Interviewer: This site on a lamprey galectin, a sugar-binding protein, mixes charged side chains with exposed hydrophobic ones across strands and loops. How does a nanobody satisfy both?

The target sequence: MGSLEVPYELPVADGVNFGWCLTVRGAILDNPTGFTLNLRTADGNIALHLNPRFQDGDAGRVVVLNSLLGDSWGSEERPGEFPFAAGEPFEVRLRCCEDVFRVEVNDVIPLCDFRHRAEASSITSVHISGDVSLSAVETS

The starting nanobody: QVQLQESGGGLVQPGGSLRLSCAASGDVSRFLETGWYRQSPGKQRELVATIFSSGYAIHVYSVKGRFTISRENAKNAWYLQMNSLKPEDTGVYYCHALMRREGSSWGQGTQVTVSS

Predicted complex (target, then binder):
């Protein structure tokens, strides 16, 4: 079992720049409803919101990506693939590219690219919450 | 639409305690997060603590062990207990709610001043 406390916060001291990579390893809990990974800015905004939902009412299993800028949610992006399973380990990588964050799940399976909506350099922390256990949260 | 109102700020000596309260005009059980941010002079507003609908909380490192966030869904309210206050805790404290559809709502702010 991973030993990191959830909800988890990782401060980002110098912002996020081209080439930055976040790796999150853990496992989905039994009977999950979902989890959230947020790249937050200091002022309470969210540059990238990643929210796999196991039970999203009438929508079923869906991965939702969005932003919270100017205190308002932006347009949801729903890539269609759902590469998470209850009780199973997972690895999410977010790679900061020039124009997008590249989101990969379980190594070589790209989930989607999420175009930058806010300056990546304004990101000050990573927050992870929800129905997961965590074994590693690393940046490079 | 959702109205948030802070109370409990004031002037306190270093080492002292204050308890901030936030009252919401809406059903707090529907909020994804409820929290507290602060703004020091000349700086941007920054997170202090947030508590999720699950009841789990995040406190930033600089306040961990000294501040405790809590919420009372029945009263549509949440609180920040601030102990062992330091001059660097001085600022305007804002309560915050994150909602699934409406985004963020903020209170008007309450001044906390820690000085001898």
């Amino acid at each position: 079992m991973g030993s990191l406390e959830v909800p988890y916060e990782l401060p980002v001291a110098d912002g996020v720049n081209f080439g930055w990579c976040l790796t999150v390893r853990g496992a989905i809990l039994d009977n999950p409803t979902g989890f959230t990974l947020n790249l937050r800015t200091a002022d309470g905004n969210i540059a990238l919101h990643l929210n796999p939902r196991f039970q999203d009412g009438d929508a079923g299993r869906v991965v939702v990506l969005n932003s919270l800028l100017g205190d308002s949610w932006g347009s949801e992006e729903r890539p269609g693939e759902f590469p998470f399973a209850a009780g199973e380990p997972f690895e999410v990588r977010l790679r900061c590219c020039e124009d997008v964050f590249r989101v990969e799940v379980n190594d070589v399976i790209p989930l989607c690219d999420f175009r930058h909506r806010a300056e990546a350099s304004s990101i000050t922390s990573v927050h992870i919450s929800g129905d997961v256990s965590l074994s590693a949260v690393e940046t490079s | 639409q959702v109205q948030l109102q802070e109370s409990g700020g004031g002037l306190v000596q270093p080492g002292g305690s204050l308890r901030l309260s936030c009252a919401a005009s809406g059903d707090v059980s529907r909020f994804l997060e409820t929290g507290w941010y602060r703004q020091s002079p000349g700086k941007q507003r920054e997170l202090v603590a947030t508590i999720f609908s699950s009841g789990y909380a995040i406190h930033v490192y600089s306040v961990k062990g000294r501040f405790t966030i809590s919420r009372e869904n029945a009263k549509n309210a949440w609180y920040l207990q601030m102990n062992s206050l330091k001059p660097e805790d001085t600022g305007v404290y804002y309560c915050h709610a994150l909602m699934r559809r409406e985004g963020s709502s903020w209170g008007q702010g309450t001044q906390v001043t820690v000085s001898s």

Designer: It begins with a salt bridge from its Glu33 to target Arg40, CDR2 around target Pro7, and CDR3 along target Leu68, Asp71 and Trp73. Numbering is sequential along each chain, not an antibody scheme. All structures and binding effects here are model predictions, and experiments might disagree. Each mutant is compared with the reference, the best binder so far.

Interviewer: Binder Arg100 in CDR3 makes a backbone hydrogen bond to target Trp73 and sits near the like-charged target Arg53. Does R100P favour binding or disfavour it?

Designer: It is predicted to disfavour it. Proline keeps the hydrogen bond and removes the charge pairing, so contacts don't explain the loss. Its ring may constrain the loop awkwardly.

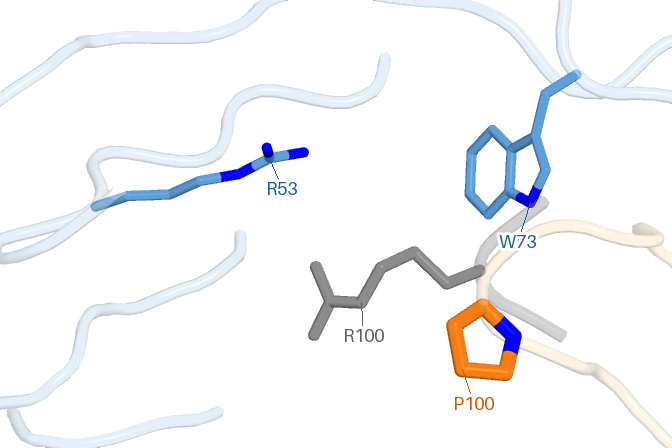
R100P beside target Arg53 and Trp73, with the old side chain gray, the new one orange and target residues blue. The close-ups each come from a single predicted structure, whose polar contacts are dashed; only those that persist from model to model count as bonds in the text.

Interviewer: Leu32 in CDR1 grazes target Trp73. Assume L32I/R100L were introduced. Is binding predicted to drop?

Designer: Yes, steeply, with no reliable pose. Neither substitution can be blamed alone, though both attempts to replace Arg100 fare poorly.

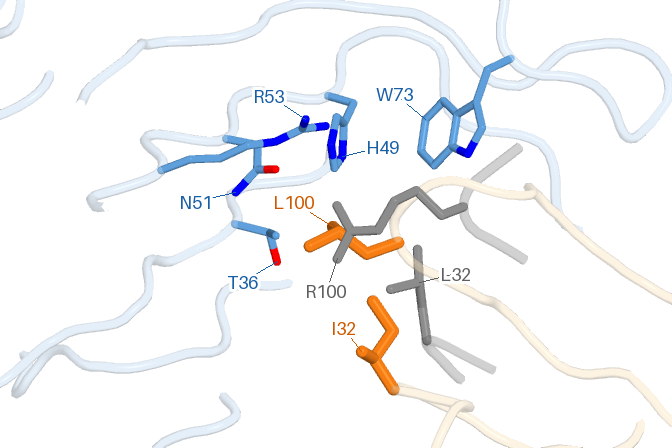
L32I/R100L near target His49, Asn51, Arg53 and Trp73.

Interviewer: Ala57 in CDR2 brushes target Pro7, and Gly103 in CDR3 lightly touches target Leu68, Asp71 and Trp73. Should A57I/G103Y go into affinity maturation?

Designer: No, it is predicted to undermine binding badly, and the pose becomes uncertain. Both add bulk, so crowding at either position is plausible.

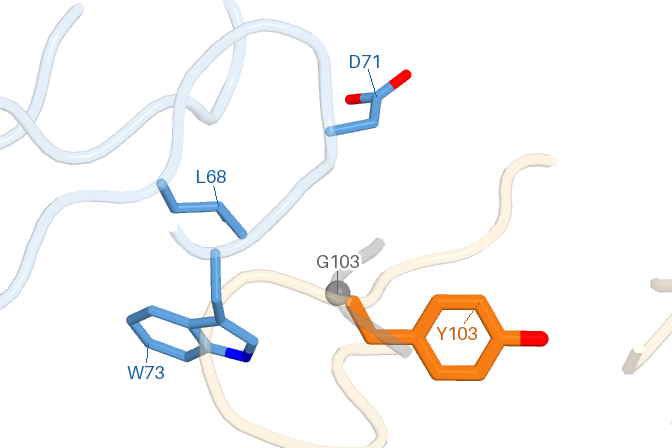
G103Y overlaid on the reference pose, with target Leu68, Asp71 and Trp73.

Interviewer: Ser104 in CDR3 rests against target Asp71, and their backbones hydrogen-bond. How would you characterise the impact of S104A on the bound state?

Designer: The modelled bound state is essentially unaltered, so the reference stays. Alanine keeps both interactions, suggesting the hydroxyl adds little here.

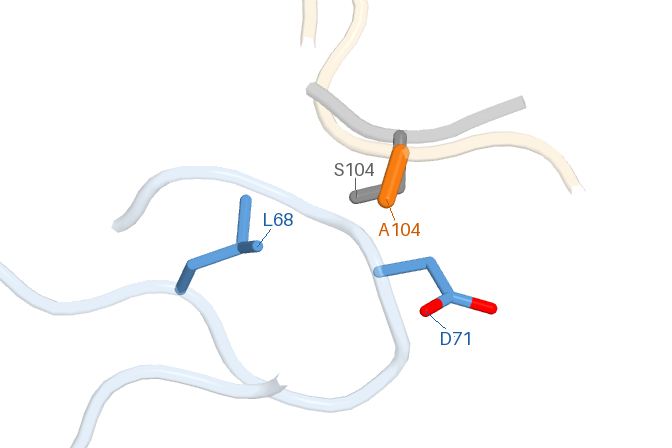
S104A beside target Leu68 and Asp71.

Interviewer: Back to Ala57, at the edge of target Pro7. Does A57Y reduce affinity?

Designer: Yes, predicted affinity decreases. Tyrosine still only brushes target Pro7, apparently adding bulk without useful contact.

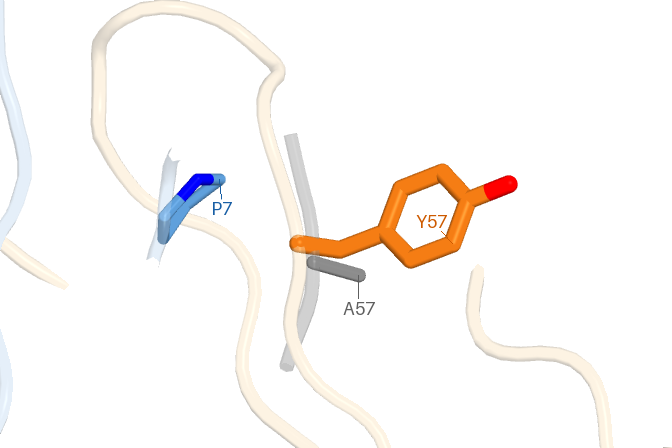
A57Y near target Pro7.

Interviewer: Leu98 in CDR3 packs against target Leu68 and Trp73. Does L98I favour binding or disfavour it?

Designer: It strongly favours predicted binding and becomes the reference. Isoleucine has the same partners, while binder Ser104 trades its packing on target Asp71 for another hydrogen bond to it. Branching nearer the backbone may fit this hydrophobic patch better or steady the loop.

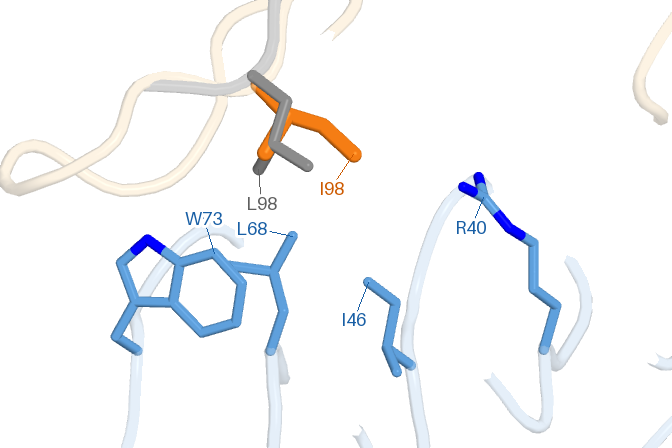
L98I among target Arg40, Ile46, Leu68 and Trp73.

Interviewer: With Ser104 now hydrogen-bonded to target Asp71, assume S104R were introduced. Is binding predicted to drop?

Designer: Yes, sharply, and no dependable pose emerges. A positive charge looks attractive beside aspartate, but arginine is probably too large here.

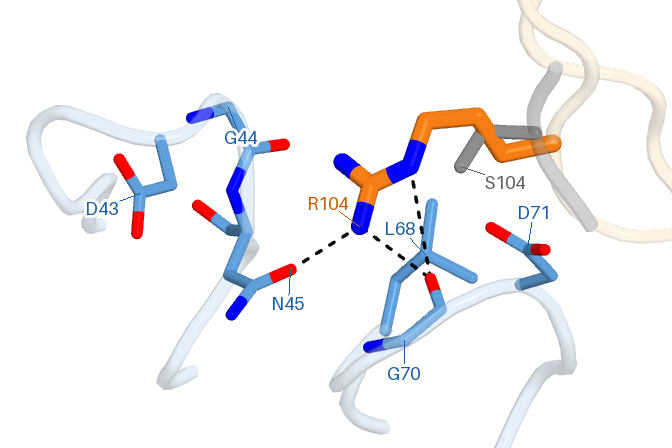
S104R near target Asp43, Gly44, Asn45, Leu68, Gly70 and Asp71.

Interviewer: Should S104A, which removes that serine's hydroxyl beside target Asp71, go into affinity maturation alongside Ile98?

Designer: Yes, it now boosts predicted binding and is carried forward. Alanine keeps the backbone bond and regains packing on target Asp71. Since it was neutral with Leu98, Ile98 may reposition the loop so that a methyl group fits better.

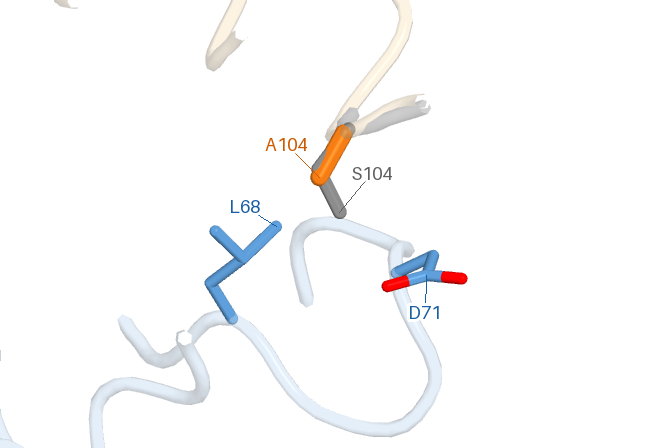
S104A in the Ile98 background, with target Leu68 and Asp71.

Interviewer: In CDR2, Ser54 has no lasting target contact, while Ile58 lies against target Pro7, Glu9 and His127. What does S54N/I58L do to the bound state?

Designer: It is predicted to stabilise it, and the pair joins the reference. Asn54 just reaches target Gly130 and Asp131, Leu58 keeps the same partners, and binder framework Arg45 gains a backbone hydrogen bond to target Asp43. The binder may sit a little differently, but the credit can't be divided.

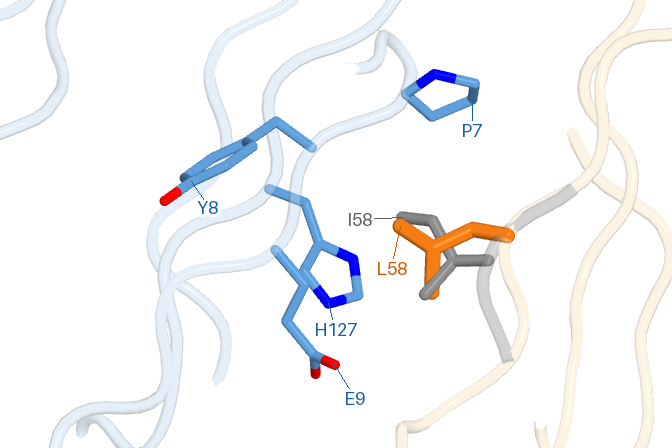
I58L against target Pro7, Tyr8, Glu9 and His127.

Interviewer: Phe52 in CDR2 covers target Pro7 and Ser129. Does F52L reduce affinity?

Designer: Yes, predicted affinity falls a long way. Leucine loses target Pro7 and hardly reaches Ser129. Binder Leu58 picks up target Tyr8, but binder Arg45 loses its backbone bond. Aromatic rings pack well against proline, and leucine probably can't supply that broad face.

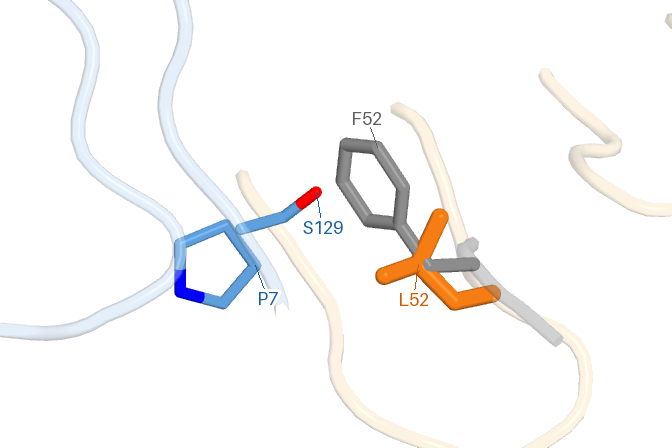
F52L beside target Pro7 and Ser129.

Interviewer: Does F52V/N54S, changing that ring and the asparagine skimming target Gly130 and Asp131, favour binding or disfavour it?

Designer: It heavily disfavours it in the predictions. Neither new residue holds a steady contact. Binder Leu58 trades target His127 for Tyr8, and binder Tyr37 and Arg45 lose hydrogen bonds to target Arg40 and Asp43. Given F52L, the missing ring is the likelier cause, though it isn't isolated here.

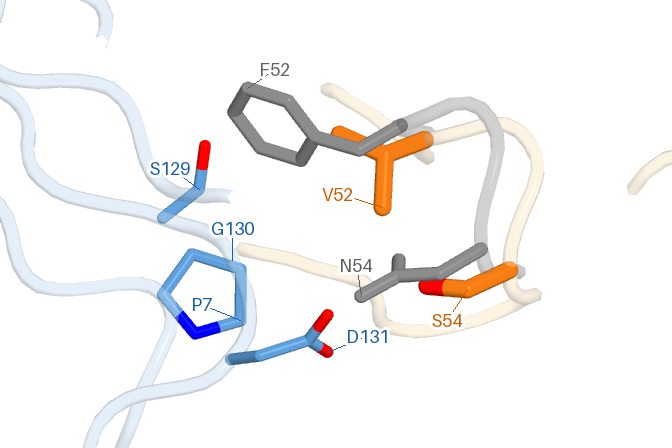
F52V/N54S with target Pro7, Ser129, Gly130 and Asp131.

Interviewer: Tyr56 in CDR2 also leans on target Pro7. Assume Y56I were introduced. Is binding predicted to drop?

Designer: Yes. Isoleucine still packs there, but binder Leu58 loses target His127 and the Arg45 backbone bond goes. The flat ring may help seat the whole binder.

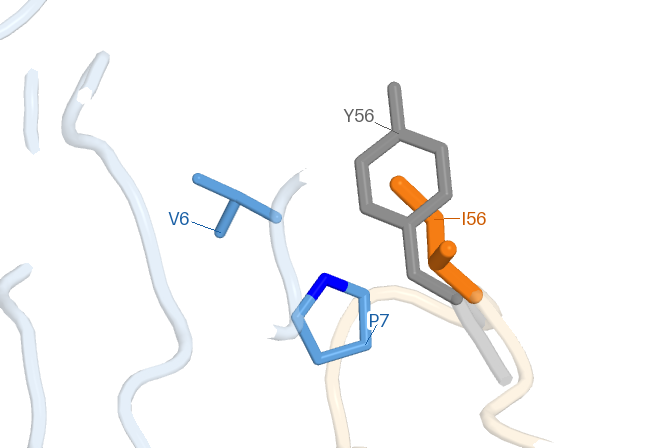
Y56I next to target Val6 and Pro7.

Interviewer: Ile98 sits against target Leu68 and Trp73. Should I98Y go into affinity maturation?

Designer: No, predicted binding suffers severely, with no trustworthy pose. Tyrosine probably overfills a space suited to a compact aliphatic side chain.

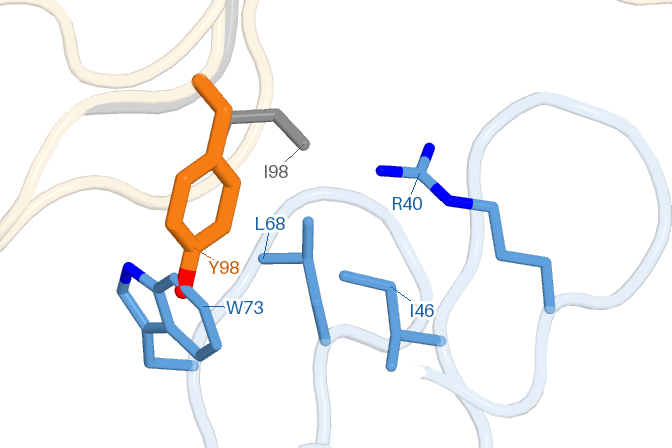
I98Y overlaid on the reference pose, with target Arg40, Ile46, Leu68 and Trp73.

Interviewer: A57Y/I98F changes that isoleucine along with the alanine bordering target Pro7. How would you characterise its impact?

Designer: The modelled bound state is greatly destabilised, again without a convincing pose. A57Y was already unfavourable alone, so phenylalanine can't take all the blame, though the result fits a size limit at 98.

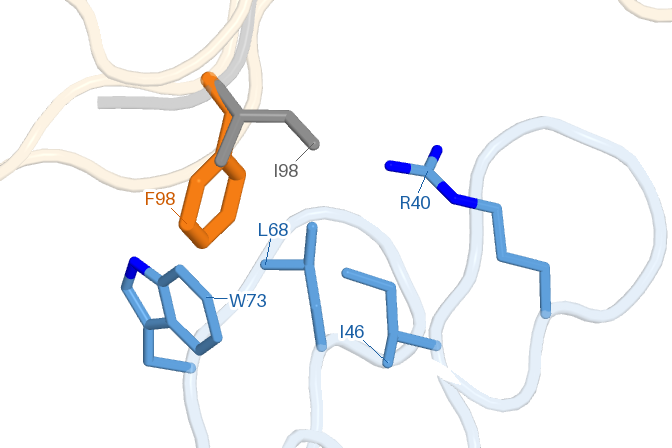
I98F overlaid on the reference pose, with target Arg40, Ile46, Leu68 and Trp73.

Interviewer: Ala104 packs against target Asp71 and bonds to its backbone. Does A104R reduce affinity?

Designer: Yes, predicted affinity decreases greatly. Arginine keeps those interactions, packs on target Leu68, and hydrogen-bonds to target Asn45 and the backbones of Asp43, Gly44 and Gly70. However, binder Trp106 loses its hydrogen bond to target Asp71, and binder Arg45 swaps its backbone bond to target Asp43 for packing. Accommodating arginine may disturb the framework's fit, so extra contacts need not mean improvement.

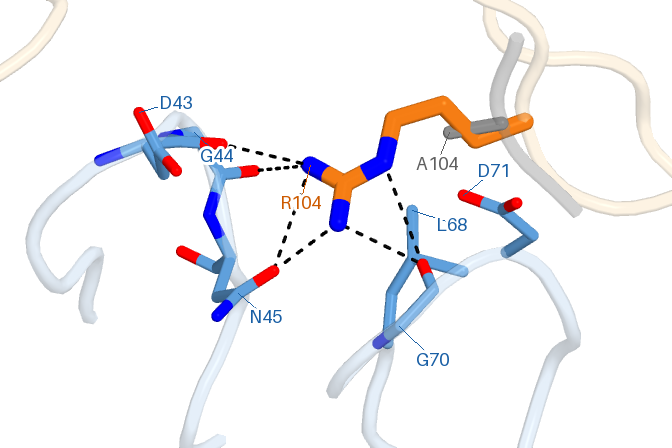
A104R among target Asp43, Gly44, Asn45, Leu68, Gly70 and Asp71.

Interviewer: His96 in CDR3 only grazes target Gly44. Does H96N favour binding or disfavour it?

Designer: It is predicted to disfavour it. Asparagine makes no steady target contact, and binder Arg45 again loses its backbone bond. Histidine may support the fit against this target loop despite touching it so lightly.

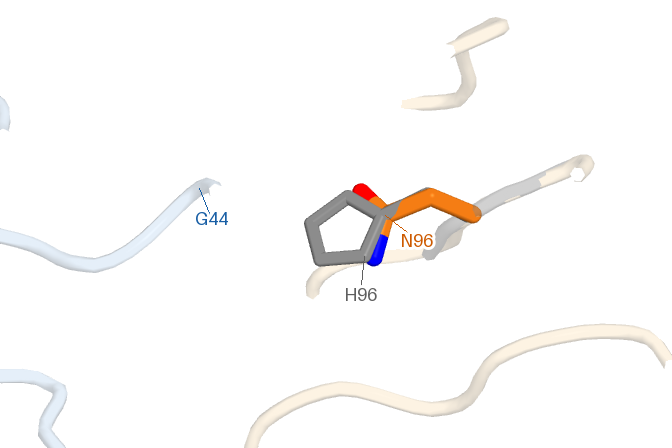
H96N near target Gly44.

Interviewer: Which design comes out best overall?

Designer: The one carrying S54N/I58L/L98I/S104A. It has a confidently modelled interface and is predicted to bind far better than the start.

Its sequence: QVQLQESGGGLVQPGGSLRLSCAASGDVSRFLETGWYRQSPGKQRELVATIFSNGYALHVYSVKGRFTISRENAKNAWYLQMNSLKPEDTGVYYCHAIMRREGASWGQGTQVTVSS

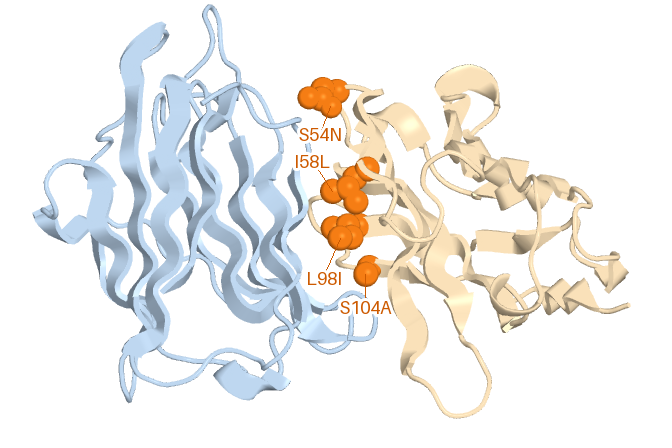
The final complex, with the target pale blue, the binder pale orange and side chains that differ from the start as orange spheres.

Interviewer: So what does this target want from a binder?

Designer: The predictions favour a compact, branched hydrophobe, Ile98, against target Leu68 and Trp73, with a small Ala104 beside target Asp71. Around target Pro7 they favour aromatic rings at binder 52 and 56, plus Leu58, which is supported only together with Asn54.

The modelled polar anchors are binder Glu33 and Tyr37 on target Arg40, binder Arg45 on target Asp43, binder Trp106 on target Asp71, and backbone bonds from binder Met99 and Arg100 to target Trp73. Of these, only Arg100 is varied, and the predictions favour keeping it despite the nearby positive charge, along with binder His96.

They argue against aromatics at binder 98, arginine at 104, bulk at 57, proline at 100, and smaller aliphatic replacements for the CDR2 rings.